# Sizing up side chains on a nanobody against an MmcQ/YjbR protein

The target is a Chitinophagaceae MmcQ/YjbR family DNA-binding protein, possibly one domain of it: MKFHLPYRFLLKELYPVRPVIRKMLGGYALLVDKKVFLLLREAPTNPEFNGVFIAVLPEFYDEMKIEIHNSRMEFDLDGSKNSWIFISEDLPDFKEKVIKACTLIKNNDKRIGKI

The starting binder is a nanobody, numbered sequentially along its chain: QVQLQESGGGLVQAGGSLRLSCAASGNTSGILSMGWYRQAPGKEREFVASIYRSGSTYYADSVKGRFTISRDNAKNTVYLQMNSLKPEDTAVYYCAVFTFLSSGDYSFYDYWGQGTQVTVSS

In silico complex, binder last:
Amino acid sequence: MKFHLPYRFLLKELYPVRPVIRKMLGGYALLVDKKVFLLLREAPTNPEFNGVFIAVLPEFYDEMKIEIHNSRMEFDLDGSKNSWIFISEDLPDFKEKVIKACTLIKNNDKRIGKI
Amino acid sequence: QVQLQESGGGLVQAGGSLRLSCAASGNTSGILSMGWYRQAPGKEREFVASIYRSGSTYYADSVKGRFTISRDNAKNTVYLQMNSLKPEDTAVYYCAVFTFLSSGDYSFYDYWGQGTQVTVSS
């Protein structure tokens, strides 16, 4: 069933990569080759968690955080694994940071993606 | 699955204080934030305060300086200290817990308490 995908501009930025879109409770997961690359969340509750979450391998978390530079909020969605970088929709450069993430994905950046 | 147990509501005179508690149990490892919302009769539910896993706190403008949110991580319990209460603070107060589950489905969940009545008499 087709729904309002948030932040649709990123689909253009991912082209020619075409992710599988999986609707999840509270958001959407974007997958390529069975790996989750992005989570998208835009919900009326807890709006401070609205934005784009980038799936990163834990060993690259610290360098990816620096490269995408998110000073708004640091947190670990899944405990101590350090496997998600959050780009808040409230950041003044939100779109620019999401586009940067999409560029890395298009370039097969090995630091992004989780099975 | 998170279970919430609220307590601490009641009747108090204007200018008085109350402390609300909310204990979370069950699968609590995914809790990202805990907080409080309130709903007065005939009004929409509104945000009051929240505390992130990191310890950062947020407040609605209407309660800043009067309410303090805090958390006991060992007990997975959030508290709302409400001082200088006004009649307009009268509402049902709901504990809210926001979670993320990474195993299986990468899903975000909201859990809500049953609510506790706070009544501030003039």

The site combines target strand residues, including Leu39, Arg41, Phe53 and Trp84, with loops carrying Leu25, Asn46, Phe49 and Leu77. The nanobody reaches it with all three binding loops, CDR1 to CDR3. Every structure and binding effect here is computed, not measured.

## Trial 1: Tyr108 and Val110

Tyrosine in place of Phe108 and valine in place of Asp110, both in CDR3, are predicted to destabilize the complex greatly. No reliable pose emerges. The original Phe108 lies against target Gly26, Arg41, Phe53 and Leu77, where an extra hydroxyl may not fit, and valine cannot reproduce Asp110's hydrogen bond to target Thr45.

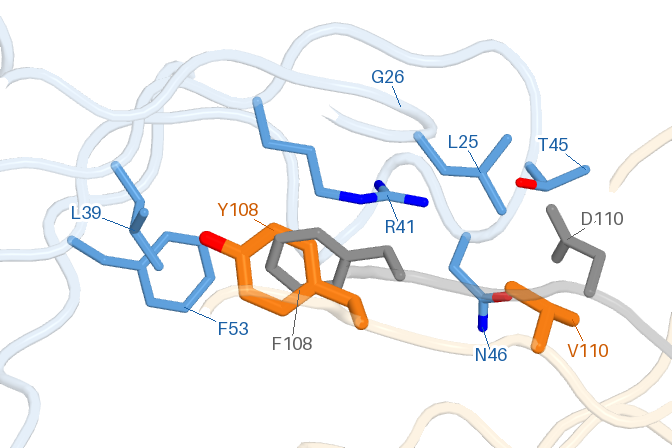
Changes at 108 and 110 near target Arg41, Thr45 and Phe53, with old side chains gray, new ones orange and target residues blue. The close-ups each come from a single predicted structure, whose polar contacts are dashed; the discussion ignores those that don't recur across predictions.

## Trial 2: Ala53, Asp106 and Leu109

With alanine in place of Arg53, aspartate in place of Tyr106 and leucine in place of Tyr109, a weaker binder is expected. CDR2's Ala53 loses the hydrogen bond to target Asp76's backbone, while Leu109 still meets target Leu25. Asp106 touches target Met24 and Leu39 but gives up Val36 and Trp84; a charge probably suits this greasy patch poorly.

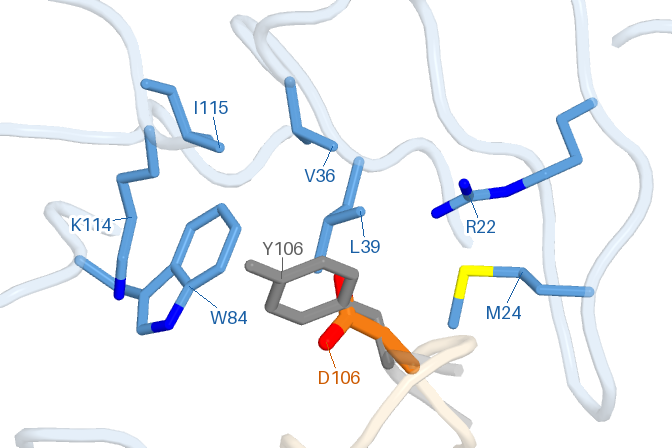
Aspartate in place of Tyr106, near target Val36, Leu39 and Trp84.

## Trial 3: Leu52, Asn101 and Gly103

Leucine in place of Tyr52, asparagine in place of Leu101 and glycine in place of Ser103 are predicted to stabilize the complex, and all are carried forward. In CDR2, Leu52 keeps target Phe49 while releasing Glu48 and Met73, and binder Ser33 gains a hydrogen bond to target Asn46. Neither CDR3 position makes steady contact before or after, though both could influence loop shape.

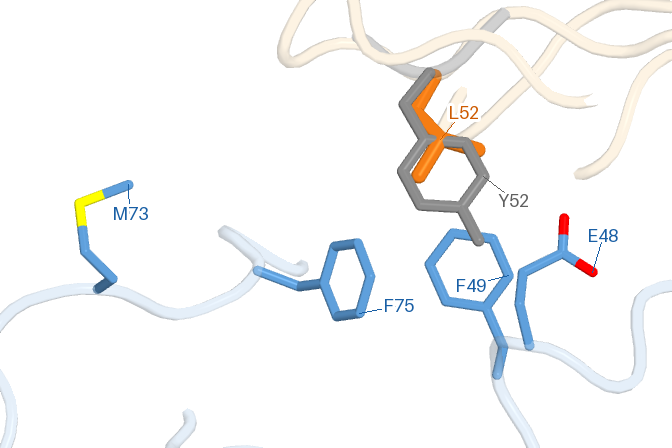
Leucine in place of Tyr52, near target Glu48, Phe49 and Met73.

## Trial 4: Phe29, Ser30 and Phe52

Next come phenylalanine in place of Ser29, serine in place of Gly30 and phenylalanine in place of Leu52, giving an expected weaker binder than the best design so far. The new CDR1 residues hold no lasting contact. Phe52 regains target Glu48 and Met73, but hydrogen bonds to target Asn46, Ile115 and Leu25 disappear elsewhere. Perhaps a ring at 52 disturbs the wider fit.

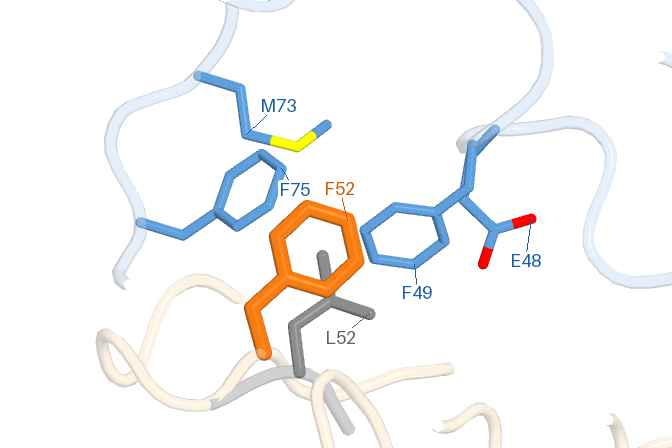
Phenylalanine in place of Leu52, near target Glu48, Phe49 and Met73.

## Trial 5: Tyr33, Tyr98 and His107

A large destabilization is predicted for tyrosine in place of both Ser33 and Phe98, with histidine in place of Ser107. The binder cannot be placed with confidence. Previously, the serines hydrogen-bonded to target Asn46 and Leu25, and CDR3's Phe98 rested on target Arg41, Asn46 and Phe49. All three replacements are larger, so crowding is plausible.

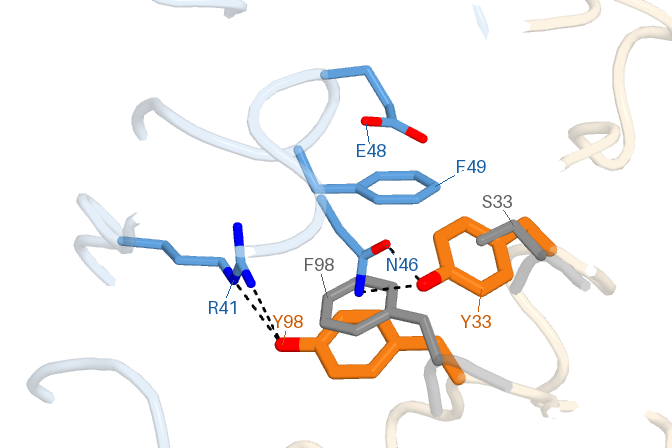
Tyrosines in place of Ser33 and Phe98, near target Arg41, Asn46 and Phe49.

## Trial 6: Thr52 and Arg56

Threonine in place of Leu52 and arginine in place of Ser56 yield an expected stronger binder, now the best design so far. Thr52 retains target Phe49, position 56 still lacks steady contact, and binder Tyr58 gains target Glu48. Binder Ser33 and Asp110 lose hydrogen bonds to target Asn46, so the contacts do not fully explain the gain.

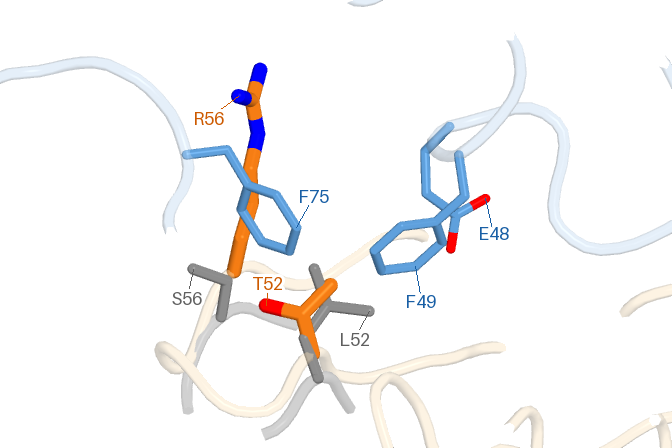
Threonine at 52 and arginine at 56, with target Glu48 and Phe49.

## Trial 7: Asn32, Glu107 and Met108

Asparagine in place of Leu32, glutamate in place of Ser107 and methionine in place of Phe108 are predicted to destabilize the complex severely. With no dependable pose, the cause is uncertain. CDR1's Leu32 had covered target Phe49 and Leu77, hydrophobic partners ill suited to an amide, and flexible methionine may substitute poorly for a flat ring.

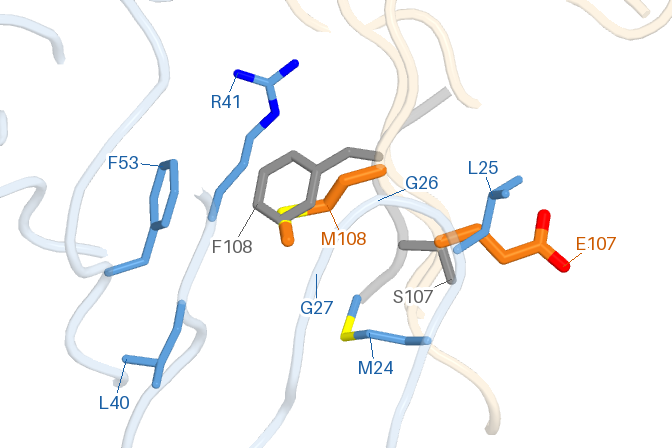
Glutamate at 107 and methionine at 108, near target Leu25, Arg41 and Phe53.

## Trial 8: Thr50, Phe106 and Tyr110

A weaker binder is expected from threonine in place of Ser50, phenylalanine in place of Tyr106 and tyrosine in place of Asp110. Position 50 still only grazes target Glu48, and Tyr110 hydrogen-bonds to target Thr45 and Asn46. Phe106 keeps target Val36, Leu39 and Trp84 but loses Met24 and the hydrogen bond to Ile115's backbone, suggesting that tyrosine's hydroxyl matters.

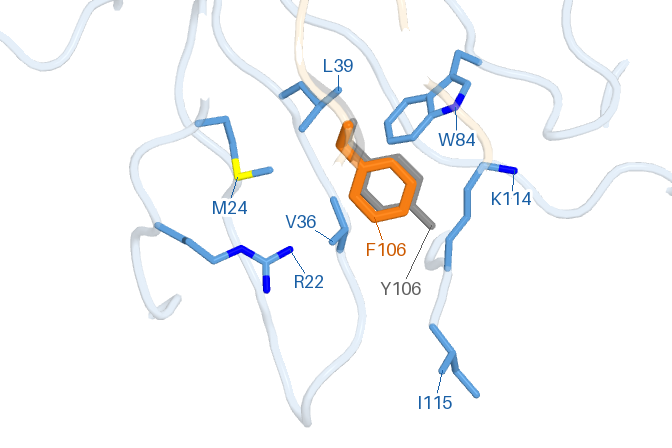
Phenylalanine in place of Tyr106, near target Met24, Trp84 and Ile115.

## Trial 9: Glu98 and Trp109

Glutamate in place of Phe98, with tryptophan in place of Tyr109, is predicted to destabilize the complex sharply. No convincing pose results. Although target Arg41 offers a positive charge, glutamate probably cannot replace the ring's packing there and on Phe49. Tryptophan also adds bulk where Tyr109 met target Leu25.

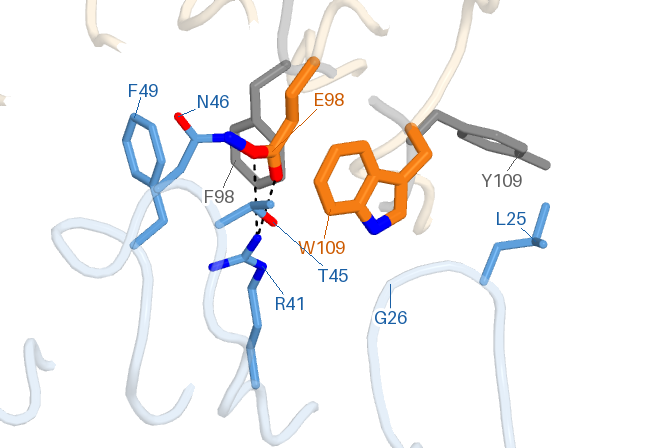
Glutamate at 98 and tryptophan at 109, near target Leu25, Arg41 and Phe49.

## Trial 10: Ser32, Thr50 and Asp54

Serine in place of Leu32, threonine in place of Ser50 and aspartate in place of Ser54 make an expected weaker binder. Ser32 hydrogen-bonds to target Leu77's backbone but loses Phe49, which Thr50 only brushes. Asp54 presses against target Asp76, a potentially repulsive pairing. The pose shifts, bringing framework Tyr37 and Phe47 onto the target while Thr52 and Tyr58 let go.

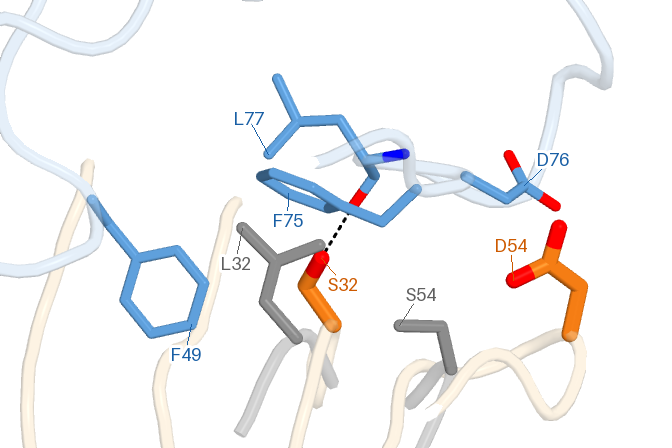
Serine at 32 and aspartate at 54, near target Phe49, Asp76 and Leu77.

## Trial 11: His98, Ala102 and Lys110

For histidine in place of Phe98, alanine in place of Ser102 and lysine in place of Asp110, the prediction is a much less stable complex. The pose is unresolved. Ser102 had only skimmed target Trp84, so likelier causes are the more polar ring at 98 or the charge reversal beside target Thr45.

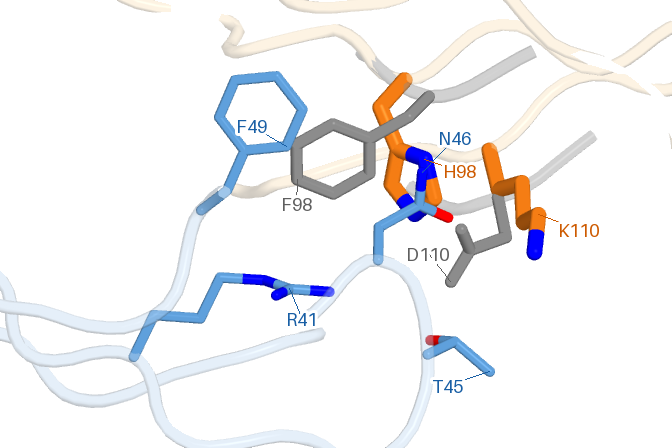
Histidine at 98 and lysine at 110, near target Arg41, Thr45 and Phe49.

## Trial 12: Leu98, Leu102 and Tyr108

Leucine in place of both Phe98 and Ser102, plus tyrosine in place of Phe108, gives an expected far weaker binder. Again there is no trustworthy pose. Both phenylalanines had contacted target Arg41, so hydrophobicity alone may be insufficient there, although these combined changes cannot establish that.

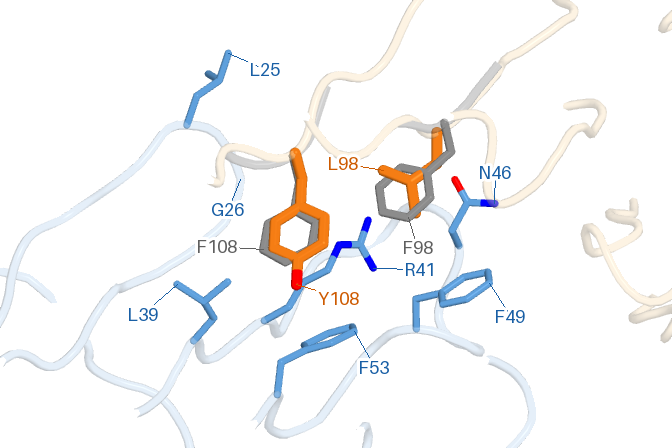
Leucine at 98 and tyrosine at 108, near target Arg41, Phe49 and Phe53.

## Trial 13: Trp32 and Asn106

Tryptophan in place of Leu32 and asparagine in place of Tyr106 are predicted to destabilize the complex substantially. Trp32 keeps target Phe49 and Leu77 and adds Phe53 and Gly79. Asn106, however, only skims target Met24, Leu39 and Trp84 and loses the Ile115 hydrogen bond, which may outweigh the added contacts.

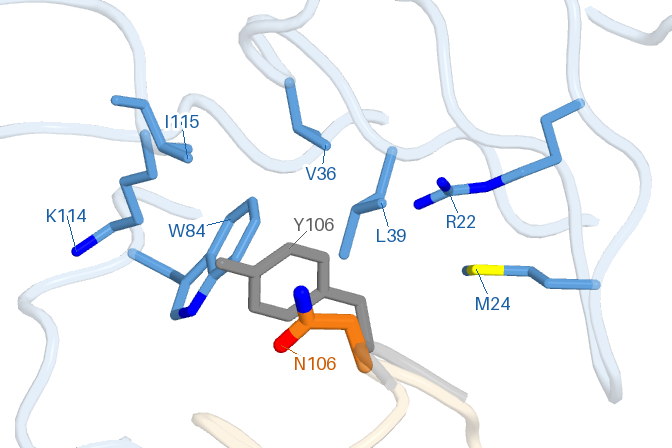
Asparagine in place of Tyr106, near target Met24, Leu39 and Trp84.

## Trial 14: Met105, Val106 and Leu107

With methionine in place of Asp105, valine in place of Tyr106 and leucine in place of Ser107, the design is expected to bind more weakly. Met105 settles on target Met24, and Leu107 reaches Met24, Gly27 and Leu39. Val106 abandons tyrosine's partners for target Leu25, and the rearranged packing apparently does not compensate.

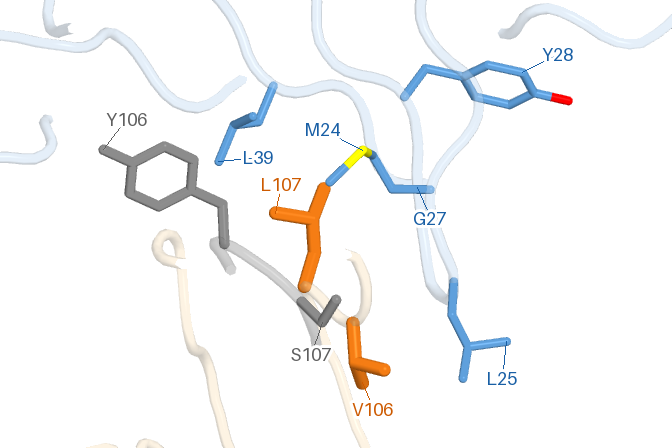
Valine at 106 and leucine at 107 near target Met24, Leu25 and Leu39, with the old binder laid onto the new pose.

## Trial 15: Arg54, Met106 and Ile107

A far weaker binder is expected with arginine in place of Ser54, methionine in place of Tyr106 and isoleucine in place of Ser107. Despite its complementary charge, Arg54 only grazes target Asp76, as serine did. Met106 and Ile107 scarcely reach target Leu25, and losing tyrosine's broad contact probably contributes.

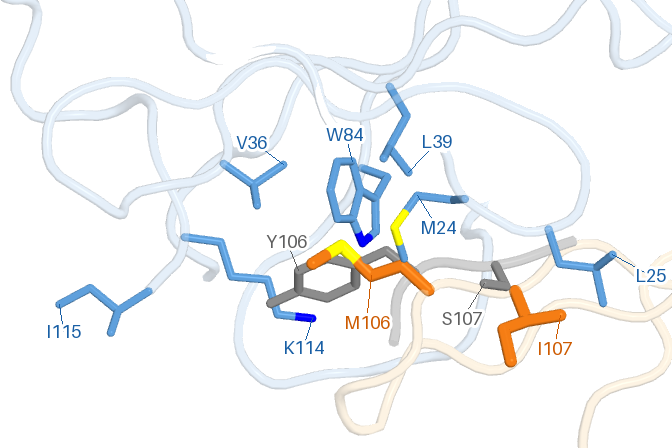
Methionine at 106 and isoleucine at 107, with target Leu25, Leu39 and Trp84.

## Trial 16: Lys32, Trp58 and Arg98

Lysine in place of Leu32, tryptophan in place of Tyr58 and arginine in place of Phe98 are predicted to destabilize the complex heavily. No credible pose appears. Tyr58's contact with target Glu48 may be disturbed, and two positive charges replace hydrophobic partners of target Phe49, with Arg98 possibly repelled by target Arg41.

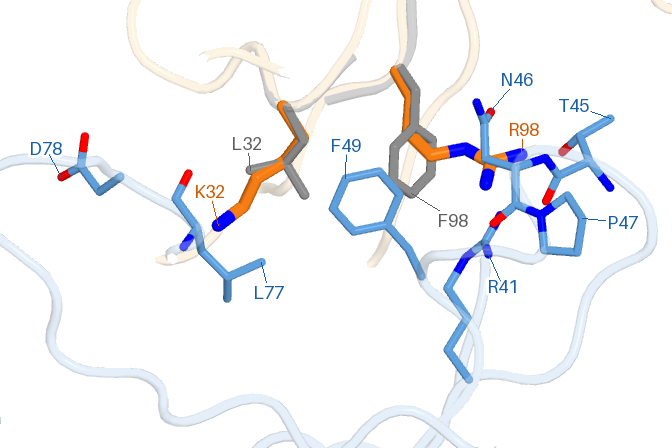
Lysine at 32 and arginine at 98 near target Arg41, Phe49 and Leu77, with the variant laid onto the earlier pose.

## What this target wants

The best design overall comes from trial 6 and carries Thr52, Arg56, Asn101 and Gly103. It is expected to be a much stronger binder than the start, with a moderately confident modelled interface.

Final sequence: QVQLQESGGGLVQAGGSLRLSCAASGNTSGILSMGWYRQAPGKEREFVASITRSGRTYYADSVKGRFTISRDNAKNTVYLQMNSLKPEDTAVYYCAVFTFNSGGDYSFYDYWGQGTQVTVSS

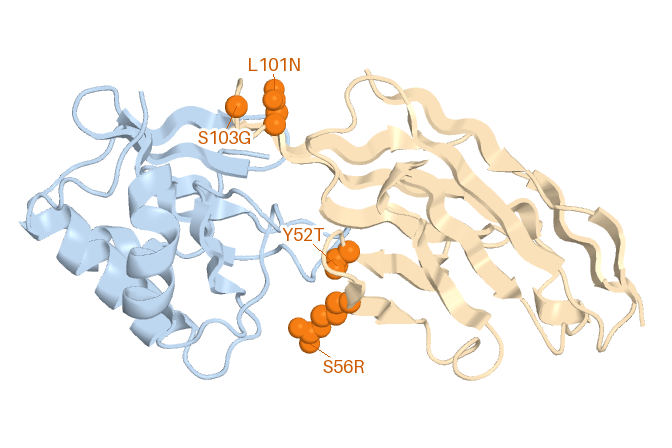
The final complex, target pale blue and binder pale orange, with changed side chains as orange spheres.

No trial isolates one change, but the predictions favor an aromatic CDR3. Keep Phe98 and Phe108 against target Arg41, and Tyr106, whose ring covers target Val36, Leu39 and Trp84 while it hydrogen-bonds to Ile115. Phe100, never varied, also packs on target Leu39 and Trp84. Binder Ser107, Tyr109 and Phe108's backbone hold target Leu25, and Asp110 supplies a hydrogen bond to target Thr45.

Around target Phe49, the predictions favor hydrophobic leucine at binder position 32 and a compact side chain such as threonine at 52. They argue against polar or charged residues at 32 and 98, a ring at 52, extra bulk at 107, and giving up the existing CDR3 rings at the interface for contacts elsewhere.